A 72-residue helical minibinder against a cytosolic protein

The most distinctive residue at this site is a glutamate: an acidic side chain on a target helix, close to a run of leucines, so a binder must satisfy charge and grease within a short distance. The target is a cytosolic protein, and the sequence shown may be only one domain of it. Structures and outcomes alike are what a computational model predicts, not what anyone has observed.

Target sequence: MTVHKQRKNVRDRLVRAEGHLHGIIKMIDEEKECPDILIQIAAVRAALEKAGAIILEDHLEHCLIEAVKSGDIEPQLDELKAALQKLL
Starting binder sequence: YNDIDEVLEDYADRSERFTRRKNRLIRKILNLLDKLESAKDSKSSSSSSKSDRDEDELIDVIQEFRDLVRSA

In silico complex, binder last:
Amino acid sequence: MTVHKQRKNVRDRLVRAEGHLHGIIKMIDEEKECPDILIQIAAVRAALEKAGAIILEDHLEHCLIEAVKSGDIEPQLDELKAALQKLL
Amino acid sequence: YNDIDEVLEDYADRSERFTRRKNRLIRKILNLLDKLESAKDSKSSSSSSKSDRDEDELIDVIQEFRDLVRSA
């Protein structure tokens, strides 16, 4: 089952992004130049986007399994659509 | 080669390609979910075979999404 591996992967990505963000705040306090700060902000944004995509993929897979078991996807449709739209 | 400027452009290109592919797959999934919802409201006699195709395509698109995410 891949859920445990994905959870650790997401957690590790978020921990790295958190530390990276603290470094960006320190760069602002140290008056580092704007292009250097923008590079770091872009890297954090990319890391968060990938973490969110992993969570969404894992959620979609679980919803698909539930729908196959019950024969009905309708109970989860609104939640799925909302989650998908948030990551656009 | 400009060291920093070229690195920035290359990094931005790869990030934008991931975002673009992710969004395309999400939109495909949203469209398929809408189709499956509409098929439930329909009582057409041919709806079961079309619904099976849409379900198969949904599985395929979710696998593409998984592949995108895992290759990153």

That glutamate is target E49. In the starting design, three residues of the binder's first helix meet it: F18, T19 and K22. Further along the same helix, binder I26, I29, L30 and L33 lie on a greasy strip that includes target L77, L84, L87 and L88, while binder D34 and E37 pair with target K81. The second helix adds binder F65, which sits among target A53, L56, E57 and L60. Each candidate below is compared with the baseline, meaning the best design up to that point.

1. The first candidate combines K40R and R66K. Binder K40, late in helix 1, rests on target E74; binder R66, in helix 2, rests on target E57 and forms a salt bridge with target E61. Predicted affinity after K40R + R66K stands level with that of the baseline, which is kept. R40 stays on E74 and adds a salt bridge with target D72, while K66 repeats the old contacts. Both replacements preserve positive charge, which probably explains the small effect.

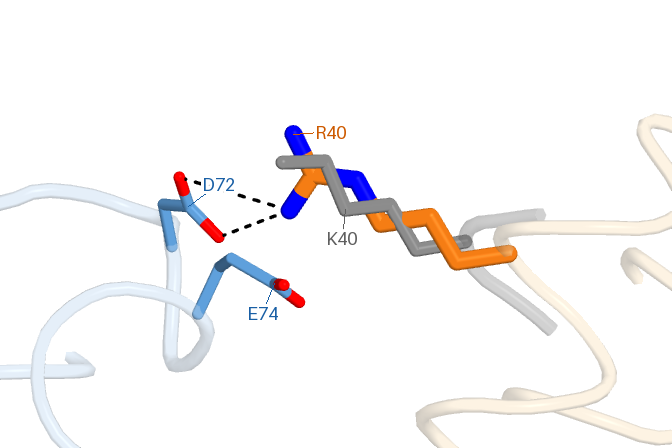
Close-up of K40R, with the old side chain gray, the new one orange, and target residues D72 and E74 blue. Only one of the repeated predictions is pictured each time, with dashes for its possible hydrogen bonds; some don't hold up in repeat predictions, and the text doesn't count them.

2. This candidate carries N23F. Binder N23, in the middle of helix 1, touches target L88, the last residue of the target chain. The sequence containing N23F is predicted to bind far more loosely, so the baseline stays. The model finds no dependable placement for F23. Phenylalanine is much larger than asparagine, and crowding is a plausible cause.

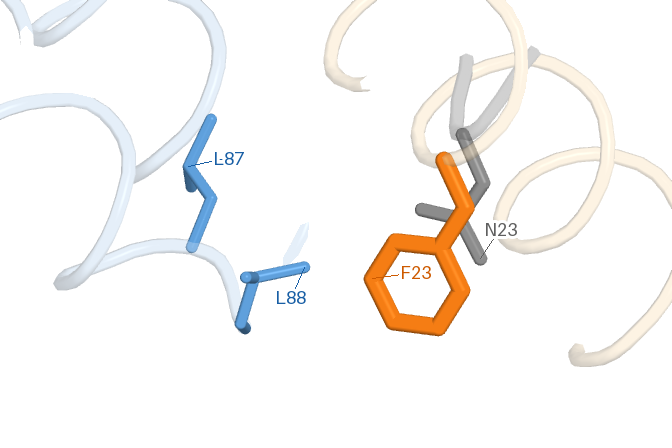
Close-up of N23F beside target residues L87 and L88.

3. Here T19I joins I29M, both in helix 1. Binder T19 touches target E49 and hydrogen-bonds to it; binder I29 lies against target L84. Logged T19I + I29M. Predicted affinity for the target: improved, and the pair enters the baseline. I19 still touches E49 without the hydrogen bond, and M29 reaches target L60 as well as L84. Binder K22 and L33 each give up a contact, with E49 and L77 respectively. The added greasy contact may outweigh these losses, but the two replacements are not separated.

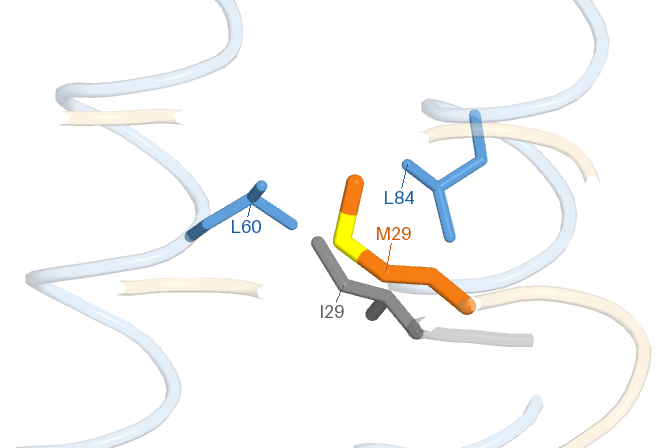
Close-up of I29M with target residues L60 and L84.

4. The next candidate is R27V. Binder R27, in helix 1, lies against target L88. Predicted affinity after R27V stands level with that of the baseline, which remains unchanged. V27 keeps the L88 contact, and binder L36 and E55 pick up contacts with target L77 and I73. A nonpolar side chain seems as acceptable beside this leucine as the arginine was.

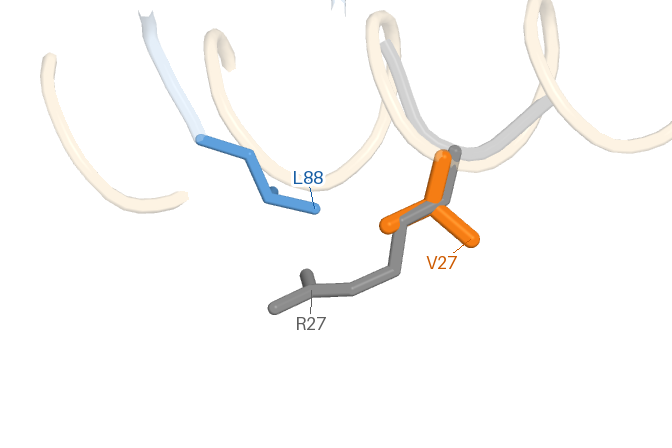
Close-up of R27V with target residue L88.

5. This candidate carries E55K. Binder E55, near the start of helix 2, only grazes target I73. The sequence containing E55K is predicted to bind with unchanged tightness, and the baseline stands. K55 makes no lasting contact with the target. With so little contact to begin with, even a reversed charge probably has little to act on.

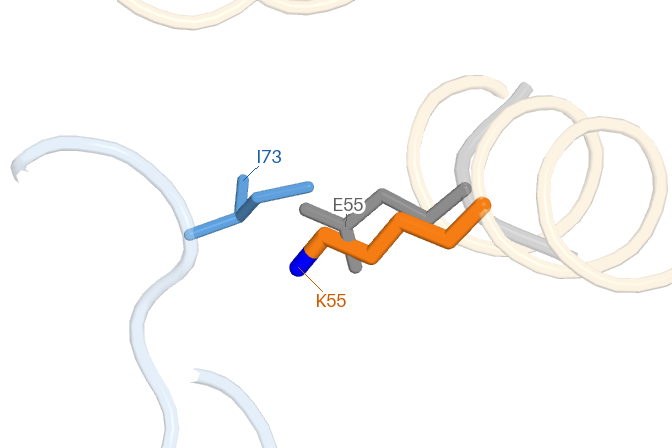
Close-up of E55K near target residue I73.

6. L33D and F65R are tried together. Binder L33, in helix 1, covers target L80 and K81; binder F65, in helix 2, fits among target A53, L56, E57 and L60. Logged L33D + F65R. Predicted affinity for the target: much worsened, so neither is carried forward. The model cannot place either new side chain with confidence. Putting charge where greasy side chains met largely greasy surface is the likely problem, though the shares of D33 and R65 are unknown.

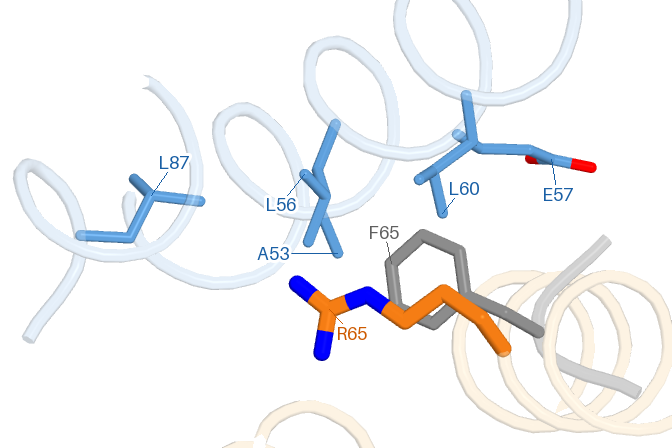
Close-up of F65R with target residues A53, L56, E57, L60 and L87.

7. A12V is tested alone. Binder A12, in the first half of helix 1, has no lasting contact with the target. Predicted affinity after A12V stands above that of the baseline, and V12 is carried forward. V12 now rests on target I39 and A42, while binder A72 loses its touch on target K50. The larger nonpolar side chain probably fills space that alanine left open.

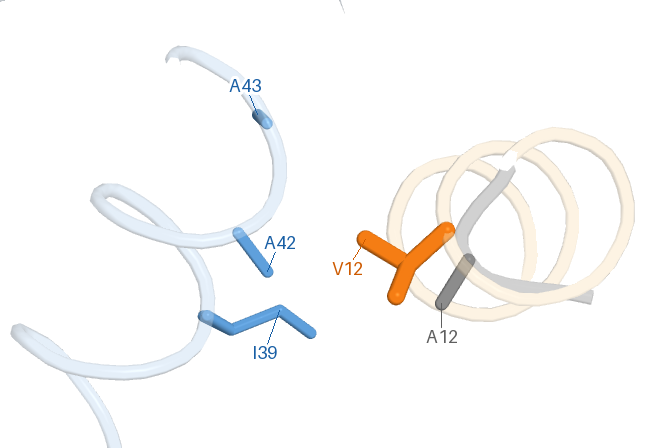
Close-up of A12V with target residues I39, A42 and A43.

8. This candidate pairs L8H with K22E. Binder L8, early in helix 1, covers target I39; binder K22 forms a salt bridge with target E49, and its side chain hydrogen-bonds to the backbone of target L87. The sequence containing L8H + K22E is predicted to bind far more loosely, and the baseline is kept. H8 shifts to target Q40, and E22 places a negative charge beside E49. Binder D5 also comes near target D36, another like-charge pair, while L36 and E55 gain contacts with L77 and I73. Repulsion at E49 is a likely contributor, but L8H may share the blame.

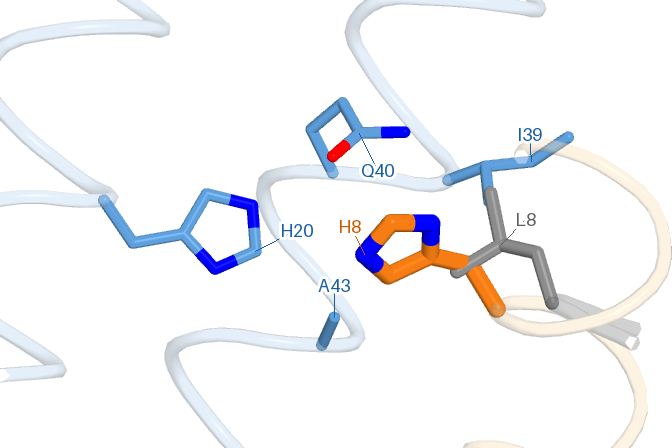
Close-up of L8H with target residues H20, I39, Q40 and A43.

9. K40S is combined with L58E. In the current baseline, binder K40 touches target E74 and forms a salt bridge with it; binder L58, in helix 2, grazes target I73. Logged K40S + L58E. Predicted affinity for the target: much worsened, and both are dropped. Neither new side chain has a reliable modelled position. Serine cannot supply the positive charge that faced E74, which may matter, but L58E could be equally responsible.

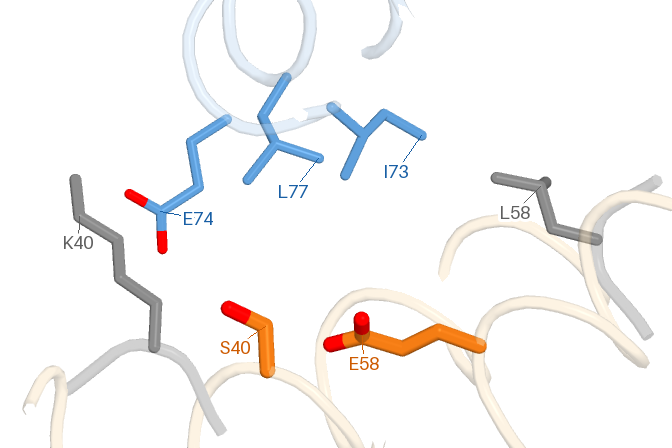
Close-up of K40S and L58E laid onto the earlier design's pose, with target residues I73, E74 and L77.

10. K40R returns, this time alone. Binder K40 still touches and salt-bridges target E74. Predicted affinity after K40R stands level with that of the baseline, which does not change. R40 keeps both interactions. Elsewhere, binder A72 touches target K50 and hydrogen-bonds to it through its own backbone, while binder R66 loses a salt bridge with target E57. Retained positive charge again fits the flat result.

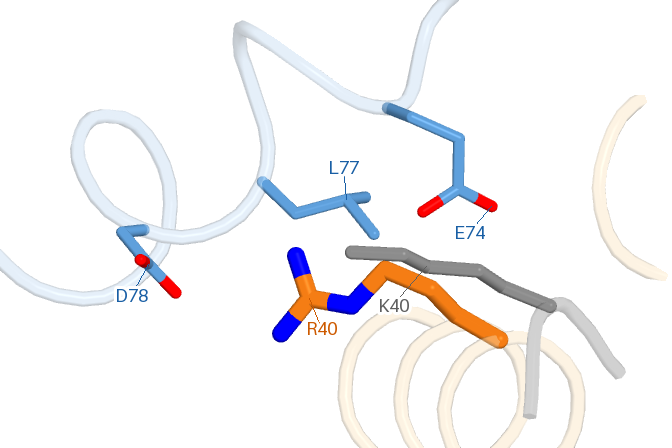
Close-up of K40R with target residues E74, L77 and D78.

11. K22Y and L30E arrive together in helix 1. Binder K22 holds its salt bridge with target E49 and its hydrogen bond to the L87 backbone; binder L30 covers target K81, L84 and Q85. The sequence containing K22Y + L30E is predicted to bind far more loosely, and the baseline stays. No trustworthy placement emerges for either replacement. Y22 lacks the charge that paired with E49, and E30 puts charge near a leucine; either could be the cause.

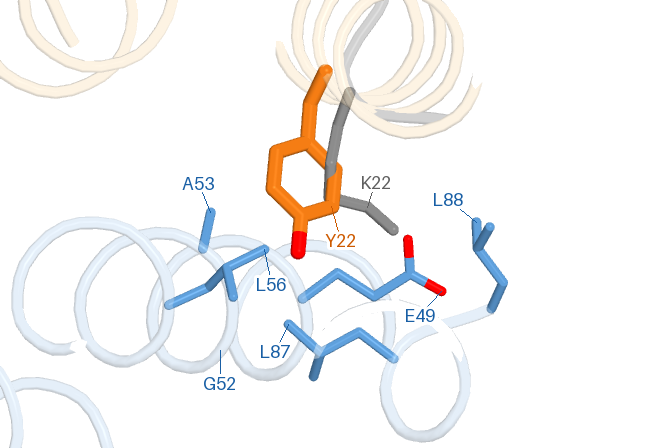
Close-up of K22Y with target residues E49, G52, A53, L56, L87 and L88.

12. E55D revisits the start of helix 2, where binder E55 still only grazes target I73. Logged E55D. Predicted affinity for the target: maintained, with the baseline left as it was. D55 has no lasting contact, and binder A72 regains its touch on target K50. The acidic charge is unchanged and the position is peripheral, so a small effect is unsurprising.

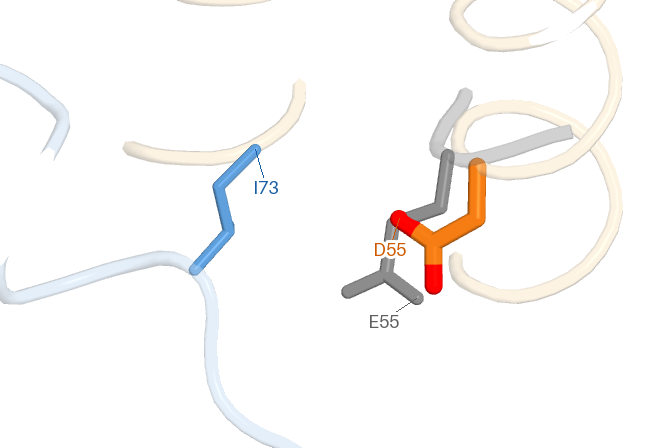
Close-up of E55D near target residue I73.

13. K22R is paired with M29Y. Binder K22 makes the same two interactions with target E49 and the L87 backbone; binder M29 lies against target L60 and L84. Predicted affinity after K22R + M29Y stands far below that of the baseline, so neither is adopted. The model gives no confident position for R22 or Y29. Arginine keeps the positive charge, so charge loss cannot explain this result; the bulk of tyrosine may contribute, but the pair leaves that open.

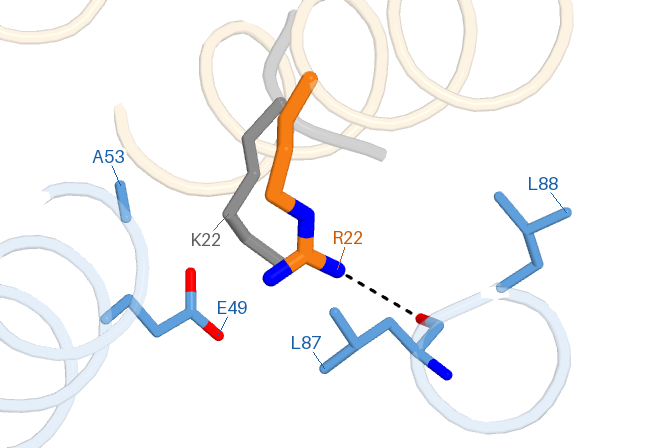
Close-up of K22R with target residues E49, A53, L87 and L88.

14. I4P and S15G are both in helix 1. Binder I4 has no lasting contact with the target, and binder S15 grazes target A46 and K50. The sequence containing I4P + S15G is predicted to bind more tightly, and both replacements enter the baseline. P4 still touches nothing, and G15 grazes only A46. Binder F18 gains target E49 and I19 gains R45, while V12 loses I39 and R66 loses its salt bridge with E57. These mixed shifts do not clearly explain the gain or show which replacement matters.

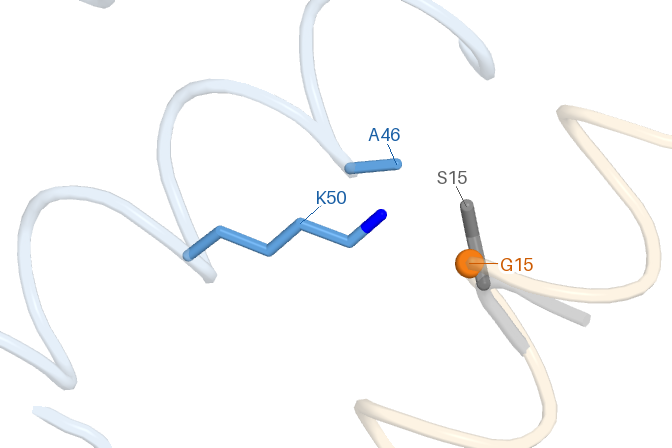
Close-up of S15G with target residues A46 and K50.

15. I19F is combined with I26T. Binder I19 touches target R45 and E49; binder I26 sits among target L56, L84, L87 and L88. Logged I19F + I26T. Predicted affinity for the target: much worsened, and the baseline holds. F19 keeps only E49, and T26 keeps only L84 and L88. Binder F18 loses E49, although L30 gains L88 and R66 regains its salt bridge with E57. Threonine is more polar than isoleucine and probably suits the leucines less, but F19 is not cleared.

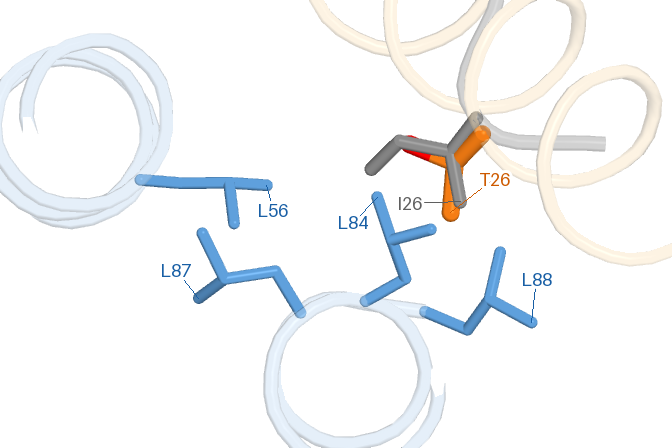
Close-up of I26T with target residues L56, L84, L87 and L88.

16. L30F goes in with A72I. Binder L30 covers target K81, L84 and Q85; binder A72, at the chain's end, touches target K50. Predicted affinity after L30F + A72I stands level with that of the baseline, which is retained. F30 keeps K81 and L84, while I72 reaches target R13, K50 and I54. Binder V12 regains I39 and R66 its salt bridge with E57, but I62 loses L60. Both replacements remain nonpolar, and their effects may be small or may cancel.

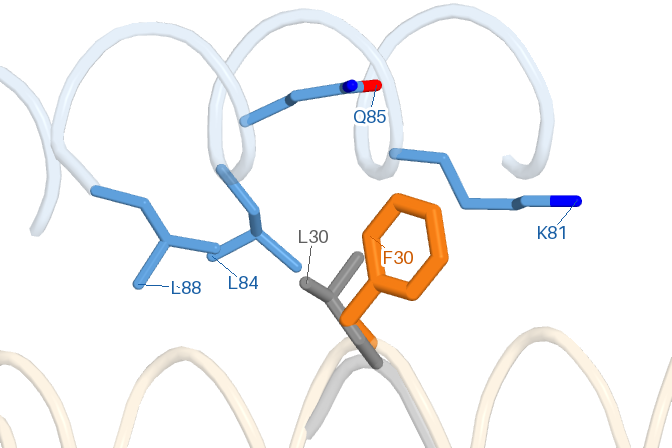
Close-up of L30F with target residues K81, L84, Q85 and L88.

17. F18I is joined by I26V. Binder F18 covers target E49, K50 and A53; binder I26 again sits among the four leucines. The sequence containing F18I + I26V is predicted to bind far more loosely, and the baseline is unchanged. I18 has no lasting contact, V26 keeps only L84 and L88, and I19 loses R45. Salt bridging from R66 to E57 and backbone hydrogen bonds from binder V69 and A72 to target K50 do not make up for this. Both new side chains are smaller, so lost greasy contact is the likely reason.

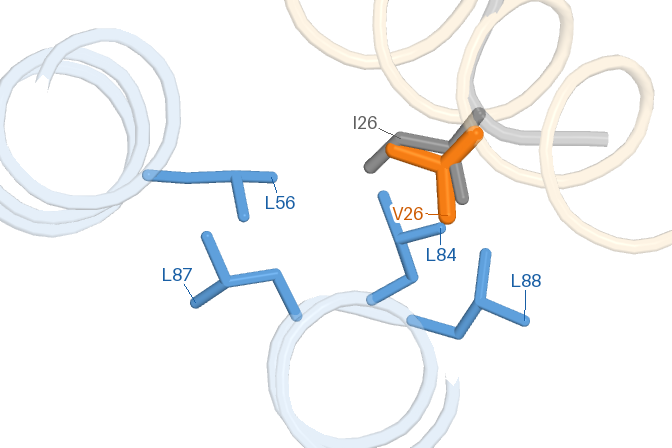
Close-up of I26V with target residues L56, L84, L87 and L88.

18. R66K is now tested alone. Binder R66, in helix 2, rests on target E57. Logged R66K. Predicted affinity for the target: maintained, so the baseline keeps its arginine. K66 stays on E57 and adds a salt bridge with target E61. Either basic side chain seems to suit this acidic patch.

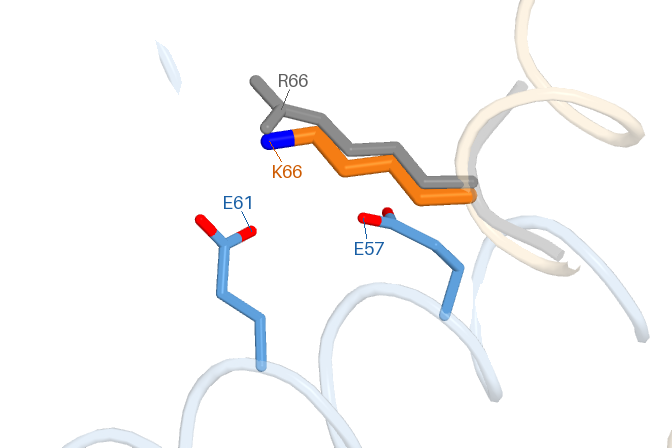
Close-up of R66K with target residues E57 and E61.

19. N23D is paired with E37K. Binder N23 touches target L88; binder E37 touches target L77 and salt-bridges K81, with the like charge of target D78 nearby. Predicted affinity after N23D + E37K stands level with that of the baseline, which is not replaced. D23 keeps L88, K37 only grazes E74, L77 and D78, and R66 regains its salt bridge with E57. Losing the K81 pair may be offset by easing the clash with D78.

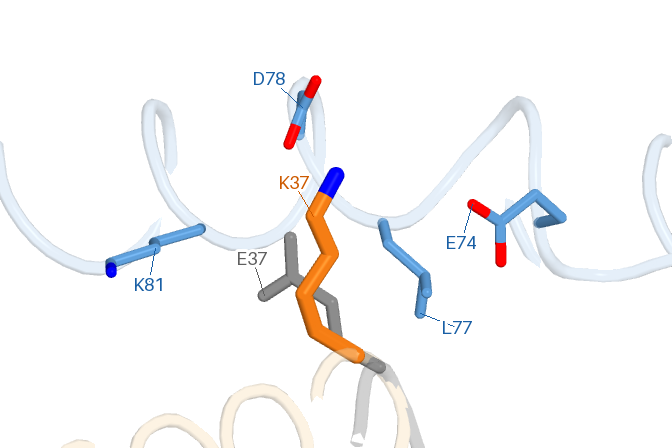
Close-up of E37K with target residues E74, L77, D78 and K81.

The best design overall is therefore the one carrying I4P, A12V, S15G, T19I and I29M, predicted to bind far more tightly than the starting design.

Final binder sequence: YNDPDEVLEDYVDRGERFIRRKNRLIRKMLNLLDKLESAKDSKSSSSSSKSDRDEDELIDVIQEFRDLVRSA

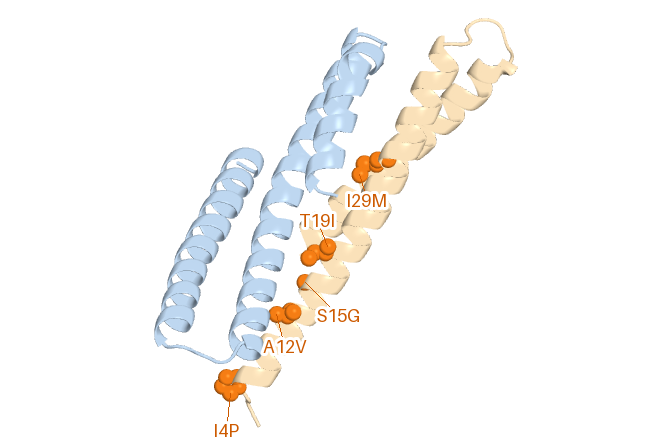
The whole final complex, with the target pale blue, the binder pale orange, and side chains that differ from the start shown as orange spheres.

What this target wants from a binder, as far as the predictions go, is a mostly greasy first helix with charge placed sparingly. The clearest single lesson is at binder position 12, where valine beats alanine beside target I39 and A42. Position 26 favors isoleucine among target L56, L84, L87 and L88; threonine and valine both appear in much weaker candidates, though always with a partner. Positions 18, 33 and 65 carry large nonpolar side chains in the best design, and the candidates that shrink or charge them fare badly, again in pairs. Position 30 appears to accept leucine or phenylalanine, while glutamate is a poor bet. Methionine at 29 belongs to an improved pair.

Charge matters most around target E49. Lysine at binder position 22 is the safest choice: glutamate, tyrosine and even arginine all occur in much weaker candidates, though none was tested alone. Positions 40 and 66 favor a basic side chain facing target acids, and lysine and arginine look interchangeable there. Position 23 should avoid phenylalanine, while position 27 tolerates valine and position 55 tolerates a change of charge. The benefit of I4P + S15G is worth keeping but remains unexplained, so testing its halves separately would teach more than copying it elsewhere.